A small helical binder for a corrinoid adenosyltransferase

How does a small protein grip a surface that is oily in the middle and polar at the edges? This site on a corrinoid adenosyltransferase from a Chloroflexota bacterium poses that problem. Its helices present leucines, isoleucines and alanines, bordered by arginines, a glutamine and a serine. A binder has to cover the oily part while making room for polar groups that are otherwise content in water.

Here is the target: MGLARAEAGELAAAERLPRDLAQLSDLIVRLQRGLFVVGAELASNPDAWDRLRDGTTRVDEPMLVAVEADLAALEGLIEMPREFIVPGASRLSAALELARTILRRAERRAVSLRRDGRVAGPWLVPYLNRVADLLWVMARAAEQGEQRASITARVRPE

And here is the starting binder, 66 residues long: MIEEDFEEIEEEIDPDIKTVLDLLYLIKALIEREDREEALRRARELFERKGNEQGLEAVRIIEELM

This is the structural model for those sequences.
């Protein structure tokens, strides 16, 4: 099992491009849950911090580890095709890039709040940073999945 | 920050986080439906019913990207 995975990572990584939109849908659900936790932590005032619950209303280390694992896994799937990716007009990719842009604005605000001592825990800002990276990679994966599935459709006359 | 019951957090969520959550909702709908135009129409209807102005703006932006 471990050997097969290592060999796949070295010899067949390009053949494992994410083509399963169900996989992206699962990632989206996990991100929604995590970002709700971010929102809860950011909305709390210091008087309420002793009532926050790790993983529910405060970002915790397992959440950061999980999003880093998701990022690493998806990055491995798109590593080789980056040089051959045509920047797409995919609605999925465009929506993911917009989400990333807005998320990075939230991250900058969270950094400012942290400097002011207004962020309850230590994992919220690094979590947002990793989510922004994951959204970028998801956009690349959506482009590759759509490109492989619809290359003929993209060259069709209108 | 406002001291609030965290079970009612959605109303106090940072506007950018809320917009990202709405965009993710829309993206998931686009993934799960075969008819992308219908997915956008349904998302717009949902956001209109909820009075979610950020969601409506997100739908408009995505429609402009084709």
């Amino acid at each position: 099992m471990g050997l097969a995975r290592a060999e796949a990572g070295e010899l067949a990584a390009a053949e494992r491009l994410p083509r399963d939109l169900a996989q992206l849908s699962d990632l989206i659900v996990r991100l929604q849950r995590g970002l709700f936790v971010v929102g809860a932590e950011l909305a709390s005032n210091p008087d309420a911090w002793d009532r926050l619950r790790d993983g529910t209303t405060r970002v915790d280390e397992p959440m950061l580890v999980a999003v880093e694992a998701d990022l690493a896994a998806l990055e491995g799937l798109i590593e080789m095709p980056r040089e051959f990716i045509v920047p797409g007009a995919s609605r999925l990719s465009a929506a993911l890039e917009l989400a990333r842009t807005i998320l990075r604005r939230a991250e900058r605000r969270a950094v400012s709040l942290r400097r002011d001592g207004r962020v309850a825990g230590p994992w919220l800002v690094p979590y947002l940073n990793r989510v922004a990276d994951l959204l970028w990679v998801m956009a690349r994966a959506a482009e590759q999945g759509e490109q492989r599935a619809s290359i003929t459709a993209r060259v069709r006359p209108e | 920050m406002i001291e609030e019951d965290f079970e009612e957090i959605e109303e106090e969520i940072d506007p950018d986080i809320k917009t990202v959550l709405d965009l993710l909702y829309l993206i998931k709908a686009l993934i799960e439906r075969e008819d992308r135009e219908e997915a956008l129409r349904r998302a717009r209807e949902l956001f209109e019913r909820k009075g979610n102005e950020q969601g409506l703006e997100a739908v408009r932006i995505i429609e402009e990207l084709m």

The binder lays its second helix along the site. Every structure and effect we discuss comes from comparing computed models of the interface, and nothing has been measured. Each trial makes swaps in the binder's best version so far, which we call the template.

Trial 1 is D16N. The binder's D16 rests against the target's I102, R105 and A106 and forms salt bridges with R105 and R109. With D16N, the predicted hold on the target loosens. The variant has no reliable pose. Asparagine keeps roughly the shape of aspartate without its charge, so it may take up the same room for less return.

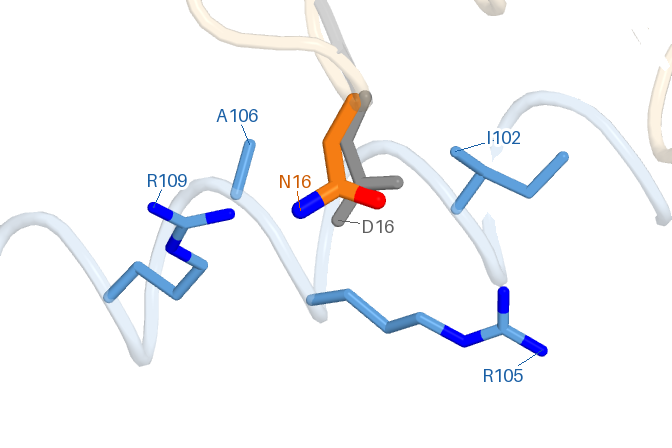
D16N near the target's I102, R105, A106 and R109, with the old side chain gray, the new one orange and target residues blue. Dashes in these pictures mark polar contacts in a single prediction; a bond that most other predictions lack is treated as absent in the text.

Trial 2, I2L/D16H, puts histidine at that position and also changes I2, which has no lasting contact with the target. This variant is expected to lose a great deal of affinity. Its placement is uncertain. A ring crowded against the target's arginines is the likelier cause, though the swaps are not tested apart.

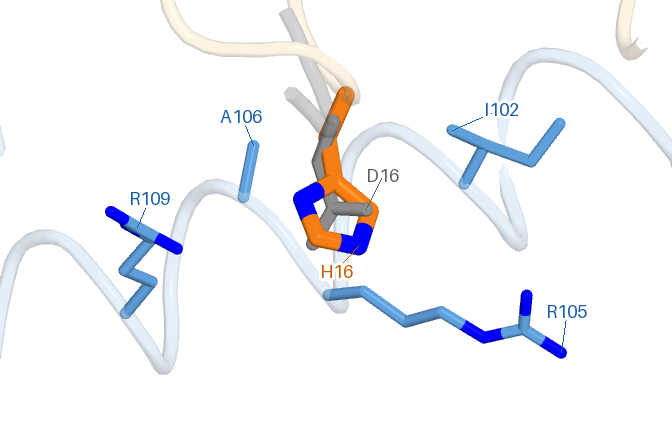
D16H beside the target's I102, R105, A106 and R109.

Trial 3 is I27F, where the binder's isoleucine meets the target's I28, A95 and L96. The computed affinity about equals the template's. Phenylalanine keeps the target's I28 and L96, gives up A95, and reaches L24, L92 and A142. The pocket seems to accept a larger hydrophobic group without rewarding it, and we keep isoleucine.

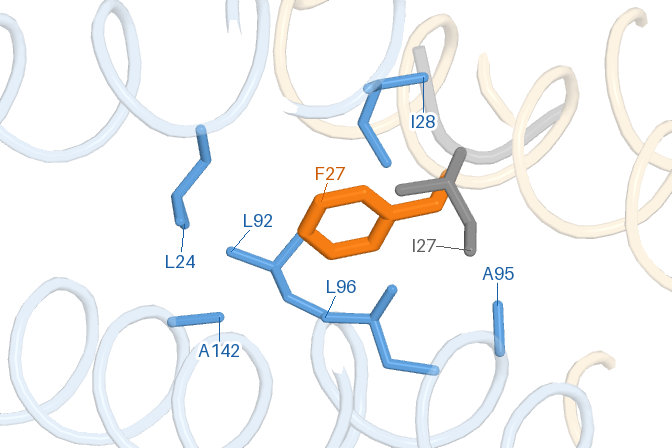
I27F among the target's L24, I28, L92, A95, L96 and A142.

Trial 4 is E3M/L65I. The binder's E3 makes no steady contact, and L65 only brushes the target's A94. The modelled hold is essentially unchanged. Methionine finds no partner, and isoleucine grazes the target's G88 and A94. Both are probably too peripheral to matter, and neither is kept.

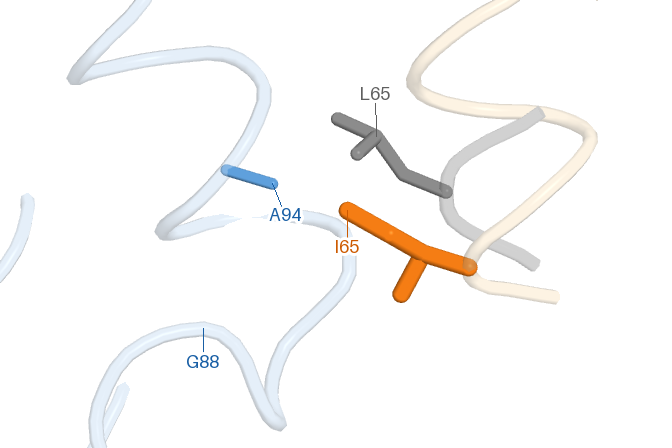
L65I near the target's G88 and A94.

Trial 5 is L21G/Y25W. The binder's L21 lies against the target's Q32 and L35, while Y25 skims Q32. We predict that this variant will lose affinity. No convincing complex emerges. Glycine removes a packing side chain and tends to weaken a helix, although the bulky tryptophan could also be responsible.

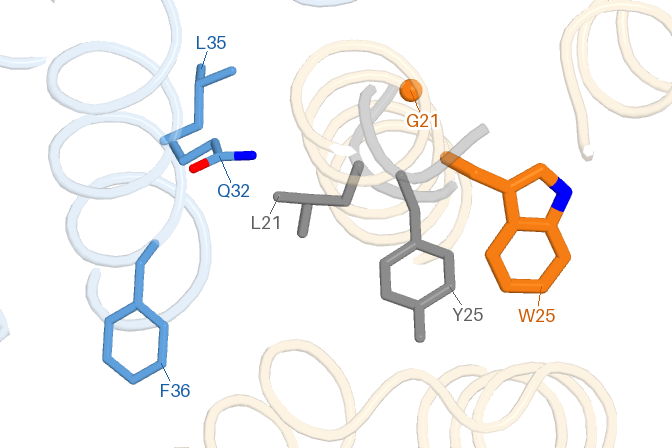
L21G/Y25W with the target's Q32, L35 and F36.

Trial 6 is L23A/I62V. The binder's L23 covers the target's L98 and A99, and I62, on the fourth helix, touches A95. The predicted affinity trails the template's by a wide margin, and the model cannot place the binder with confidence. Both swaps remove carbon, plausibly leaving a gap over one hydrophobic patch, but we cannot divide the cost between them.

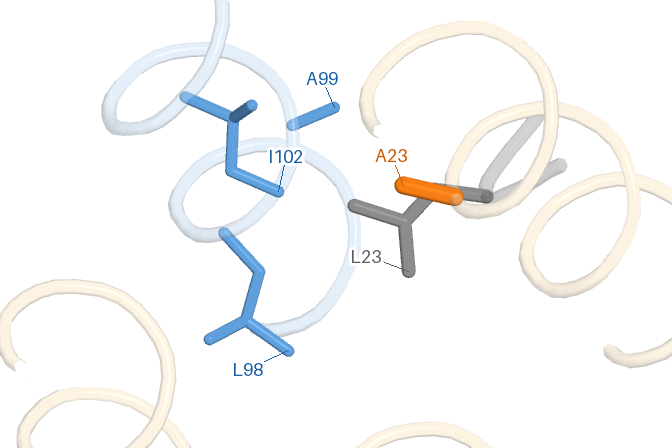
L23A facing the target's L98, A99 and I102.

Trial 7 is L24N. The binder's leucine nestles among the target's I28, L31 and Q32. With L24N, the computed hold loosens. There is no dependable pose to inspect, but chemistry suggests a reason: an amide in this largely oily spot would shed its water and find few hydrogen bonds in exchange.

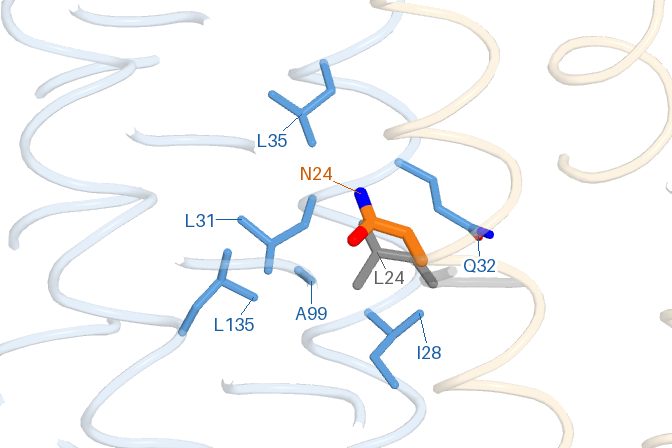
L24N, overlaid on the template's pose, near the target's I28, L31, Q32 and L35.

Trial 8 is D14M/K28Y. The binder's D14, in the loop before the second helix, forms a salt bridge with the target's R109, and its K28 lies across the target's I28 and V29. The variant is expected to lose affinity, and its position on the target is unresolved. Methionine cannot replace the charge pair, and tyrosine may fit less easily than a flexible lysine. Either could explain the loss.

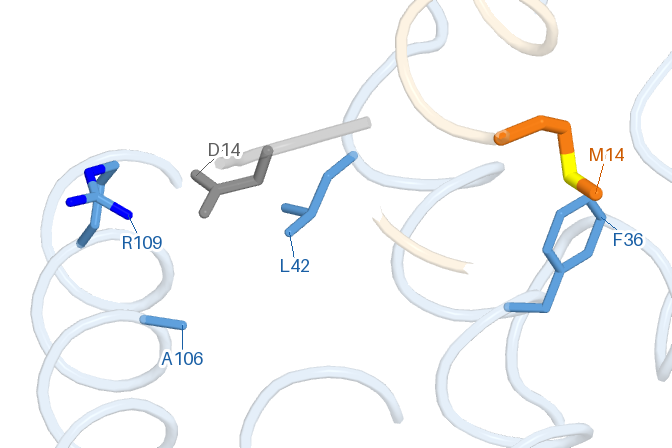
D14M, overlaid on the template's pose, near the target's F36, L42, A106 and R109.

Trial 9, E4Q/D16E, changes the binder's E4, which has no regular partner, and lengthens the aspartate that pairs with the target's R105 and R109. The modelled affinity falls short of the template's, with no trustworthy pose. Glutamate keeps the charge, so if position 16 is responsible, size or geometry is the likely trouble.

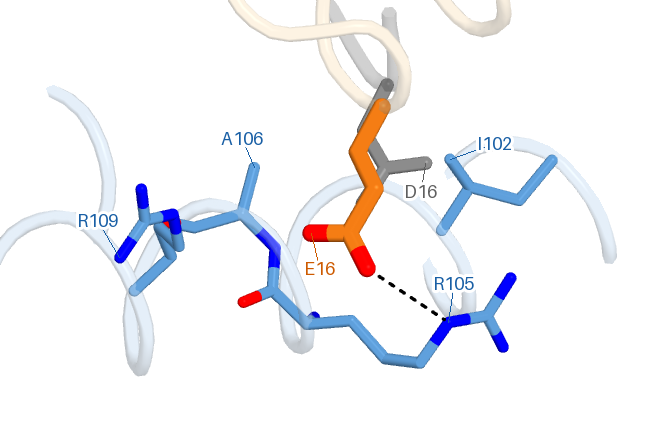
D16E beside the target's I102, R105, A106 and R109.

Trial 10 is F6I/I17V. The binder's F6 has no stable contact, whereas I17 sits against the target's L35, V38 and A106. The predicted hold stays about the same. The new isoleucine grazes the target's F36, and valine retains only L35. A slightly smaller branched side chain appears tolerable at 17, but the template stands.

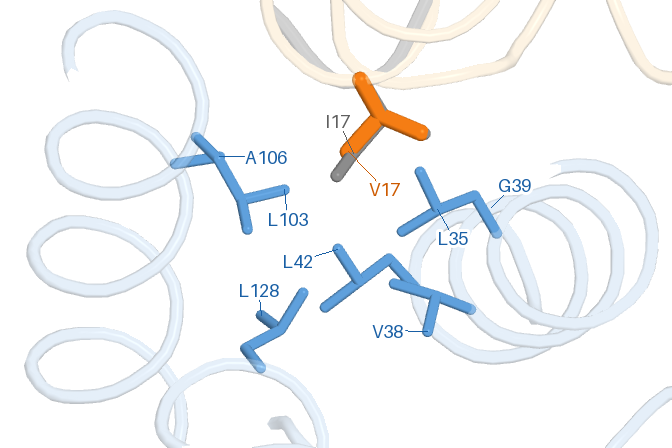
I17V among the target's L35, V38, G39 and A106.

Trial 11 is M1A/I17Y. The binder's M1 does not engage the target, and I17 is again the residue against the target's L35, V38 and A106. This variant is predicted to lose affinity. It settles into no clear pose. A space that takes isoleucine or valine is probably too tight for a phenol ring, assuming the terminal swap matters little.

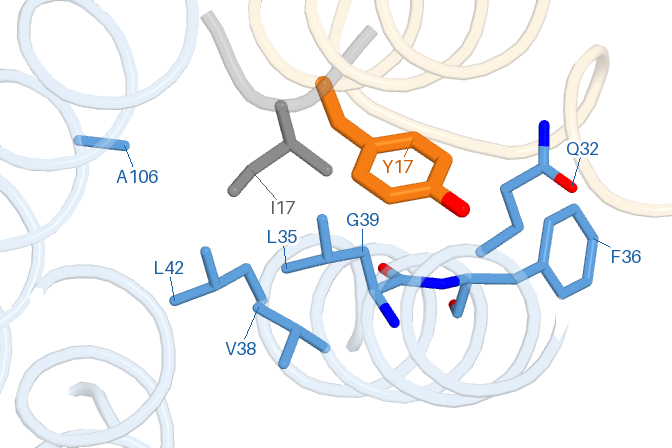
I17Y, overlaid on the template's pose, near the target's L35, V38, G39 and A106.

Trial 12, D16M/L21T, replaces both the binder's aspartate by the target's arginines and its leucine on the target's Q32 and L35. The expected affinity trails the template's, and the binding geometry is uncertain. Methionine may be too long for position 16, and threonine too small and polar for 21.

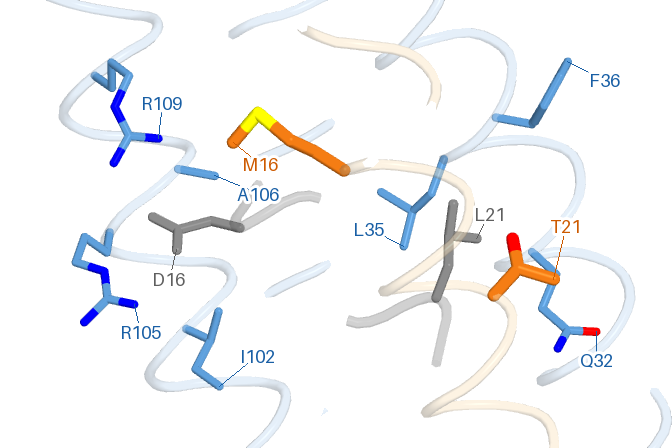
D16M/L21T, overlaid on the template's pose, with the target's Q32, L35, I102, R105 and R109.

Trial 13 is L26Y/E32D. The binder's L26 makes no steady contact, and E32 hydrogen bonds to the target's S25. With this pair, the predicted hold tightens. Tyrosine now lies on the target's A95, and aspartate keeps the bond to S25. The binder's K28 also bonds to that serine, while its I31 gains the target's I28 and its I62 gains L98. The ring may extend the covered surface and the shorter acid may let the helix settle closer. Both swaps enter the template, sharing the credit.

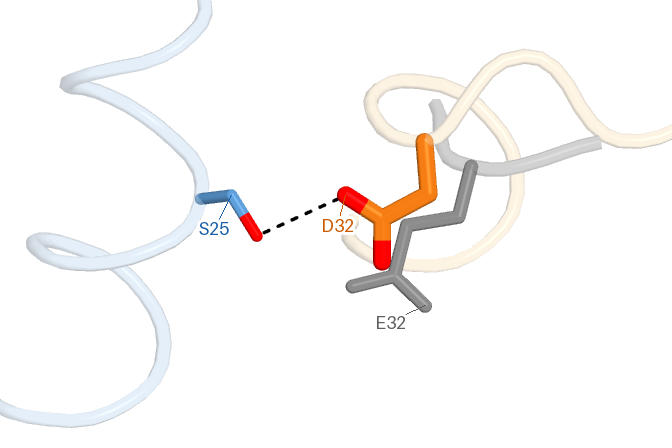
E32D next to the target's S25.

Trial 14 is L21I, at the binder's leucine against the target's Q32 and L35. The variant is computed to gain affinity. Isoleucine keeps L35, adds the target's F36 and makes a backbone hydrogen bond with Q32. The binder's Y25 now rests on Q32, and its I31 reaches the target's L21. These side chains are isomers, so the gain probably comes from shape, with earlier branching suiting this surface. L21I is carried forward.

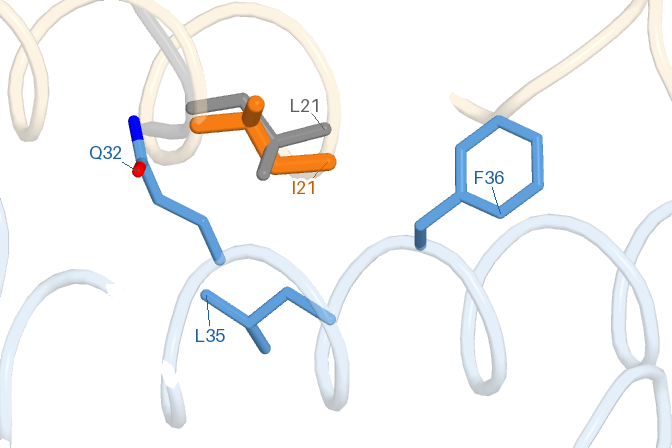
L21I against the target's Q32, L35 and F36.

Trial 15 is D16S/R33G. In this template, the binder's D16 touches the target's I102, R105 and A106, with a salt bridge to R105, and its loop residue R33 just brushes the target's L21. The predicted affinity far exceeds the template's. Serine keeps I102 and A106 but gives up R105, and glycine has no steady contact. The binder's L23 picks up the target's L98, while its I31 loses the target's L21. These contacts hardly explain so large a gain. A small residue may ease crowding at 16, which would fit the losses seen with larger replacements, or glycine may relax the loop. We keep both.

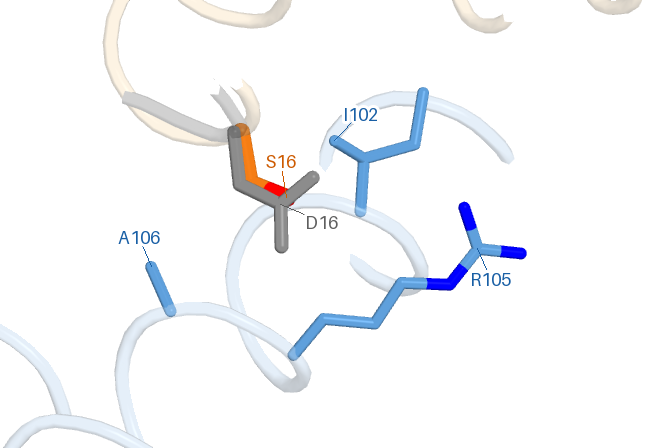
D16S beside the target's I102, R105 and A106.

Trial 16 is I62M/M66Q. The binder's I62 now contacts the target's R91, A95 and L98, and M66 lightly touches S90 and R91. The modelled hold loosens. Methionine retains A95 and L98, while R91 is met instead by the new glutamine and the binder's Y26. Meanwhile the binder's V20, L23 and I27 lose the target's A99, L98 and L92, respectively. The swaps may unseat the second helix, and neither is kept.

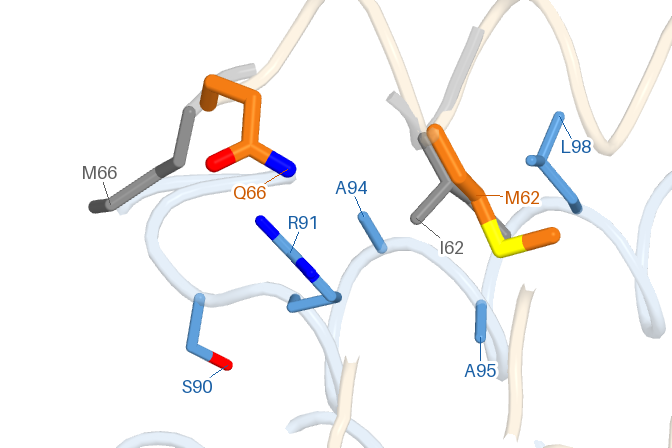
I62M/M66Q near the target's S90, R91, A94, A95 and L98.

The best design overall therefore carries D16S/L21I/L26Y/E32D/R33G. It is predicted to bind far better than the start, with a confidently modelled interface.

Its sequence is: MIEEDFEEIEEEIDPSIKTVIDLLYYIKALIDGEDREEALRRARELFERKGNEQGLEAVRIIEELM

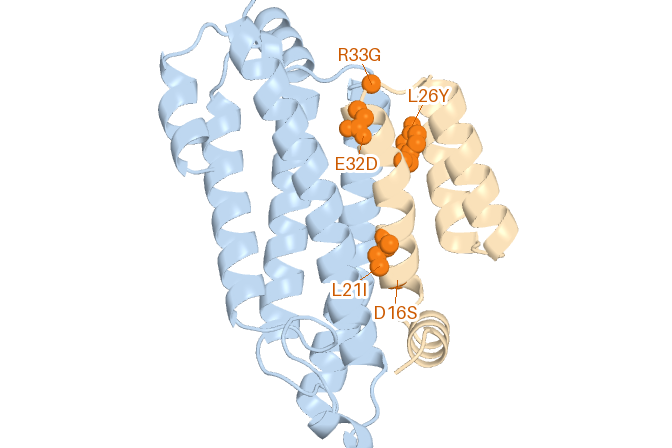
The final complex, with the target pale blue, the binder pale orange and the side chains that differ from the start shown as orange spheres.

So what does this target want? The predictions favor a helix with a continuous hydrophobic face, built from the binder's I17, V20, I21, L23, L24, I27 and I31 and supported by I62. That face covers the target's I28, L35, L92, A95, L98, A99 and I102. They favor isoleucine over leucine at binder position 21, and tolerate valine at 17 or phenylalanine at 27.

At the edges, they favor keeping the binder's D14 opposite the target's R109, and a lysine at 28 and an acid at 32 beside the target's S25. Tyrosine at 26 with aspartate at 32, and serine at 16 with glycine at 33, are each supported only as a pair. They disfavor an amide at 24 and, mostly on the evidence of paired swaps, long or bulky residues at 16, a ring at 17, small residues at 21 or 23, and departures from isoleucine at 62.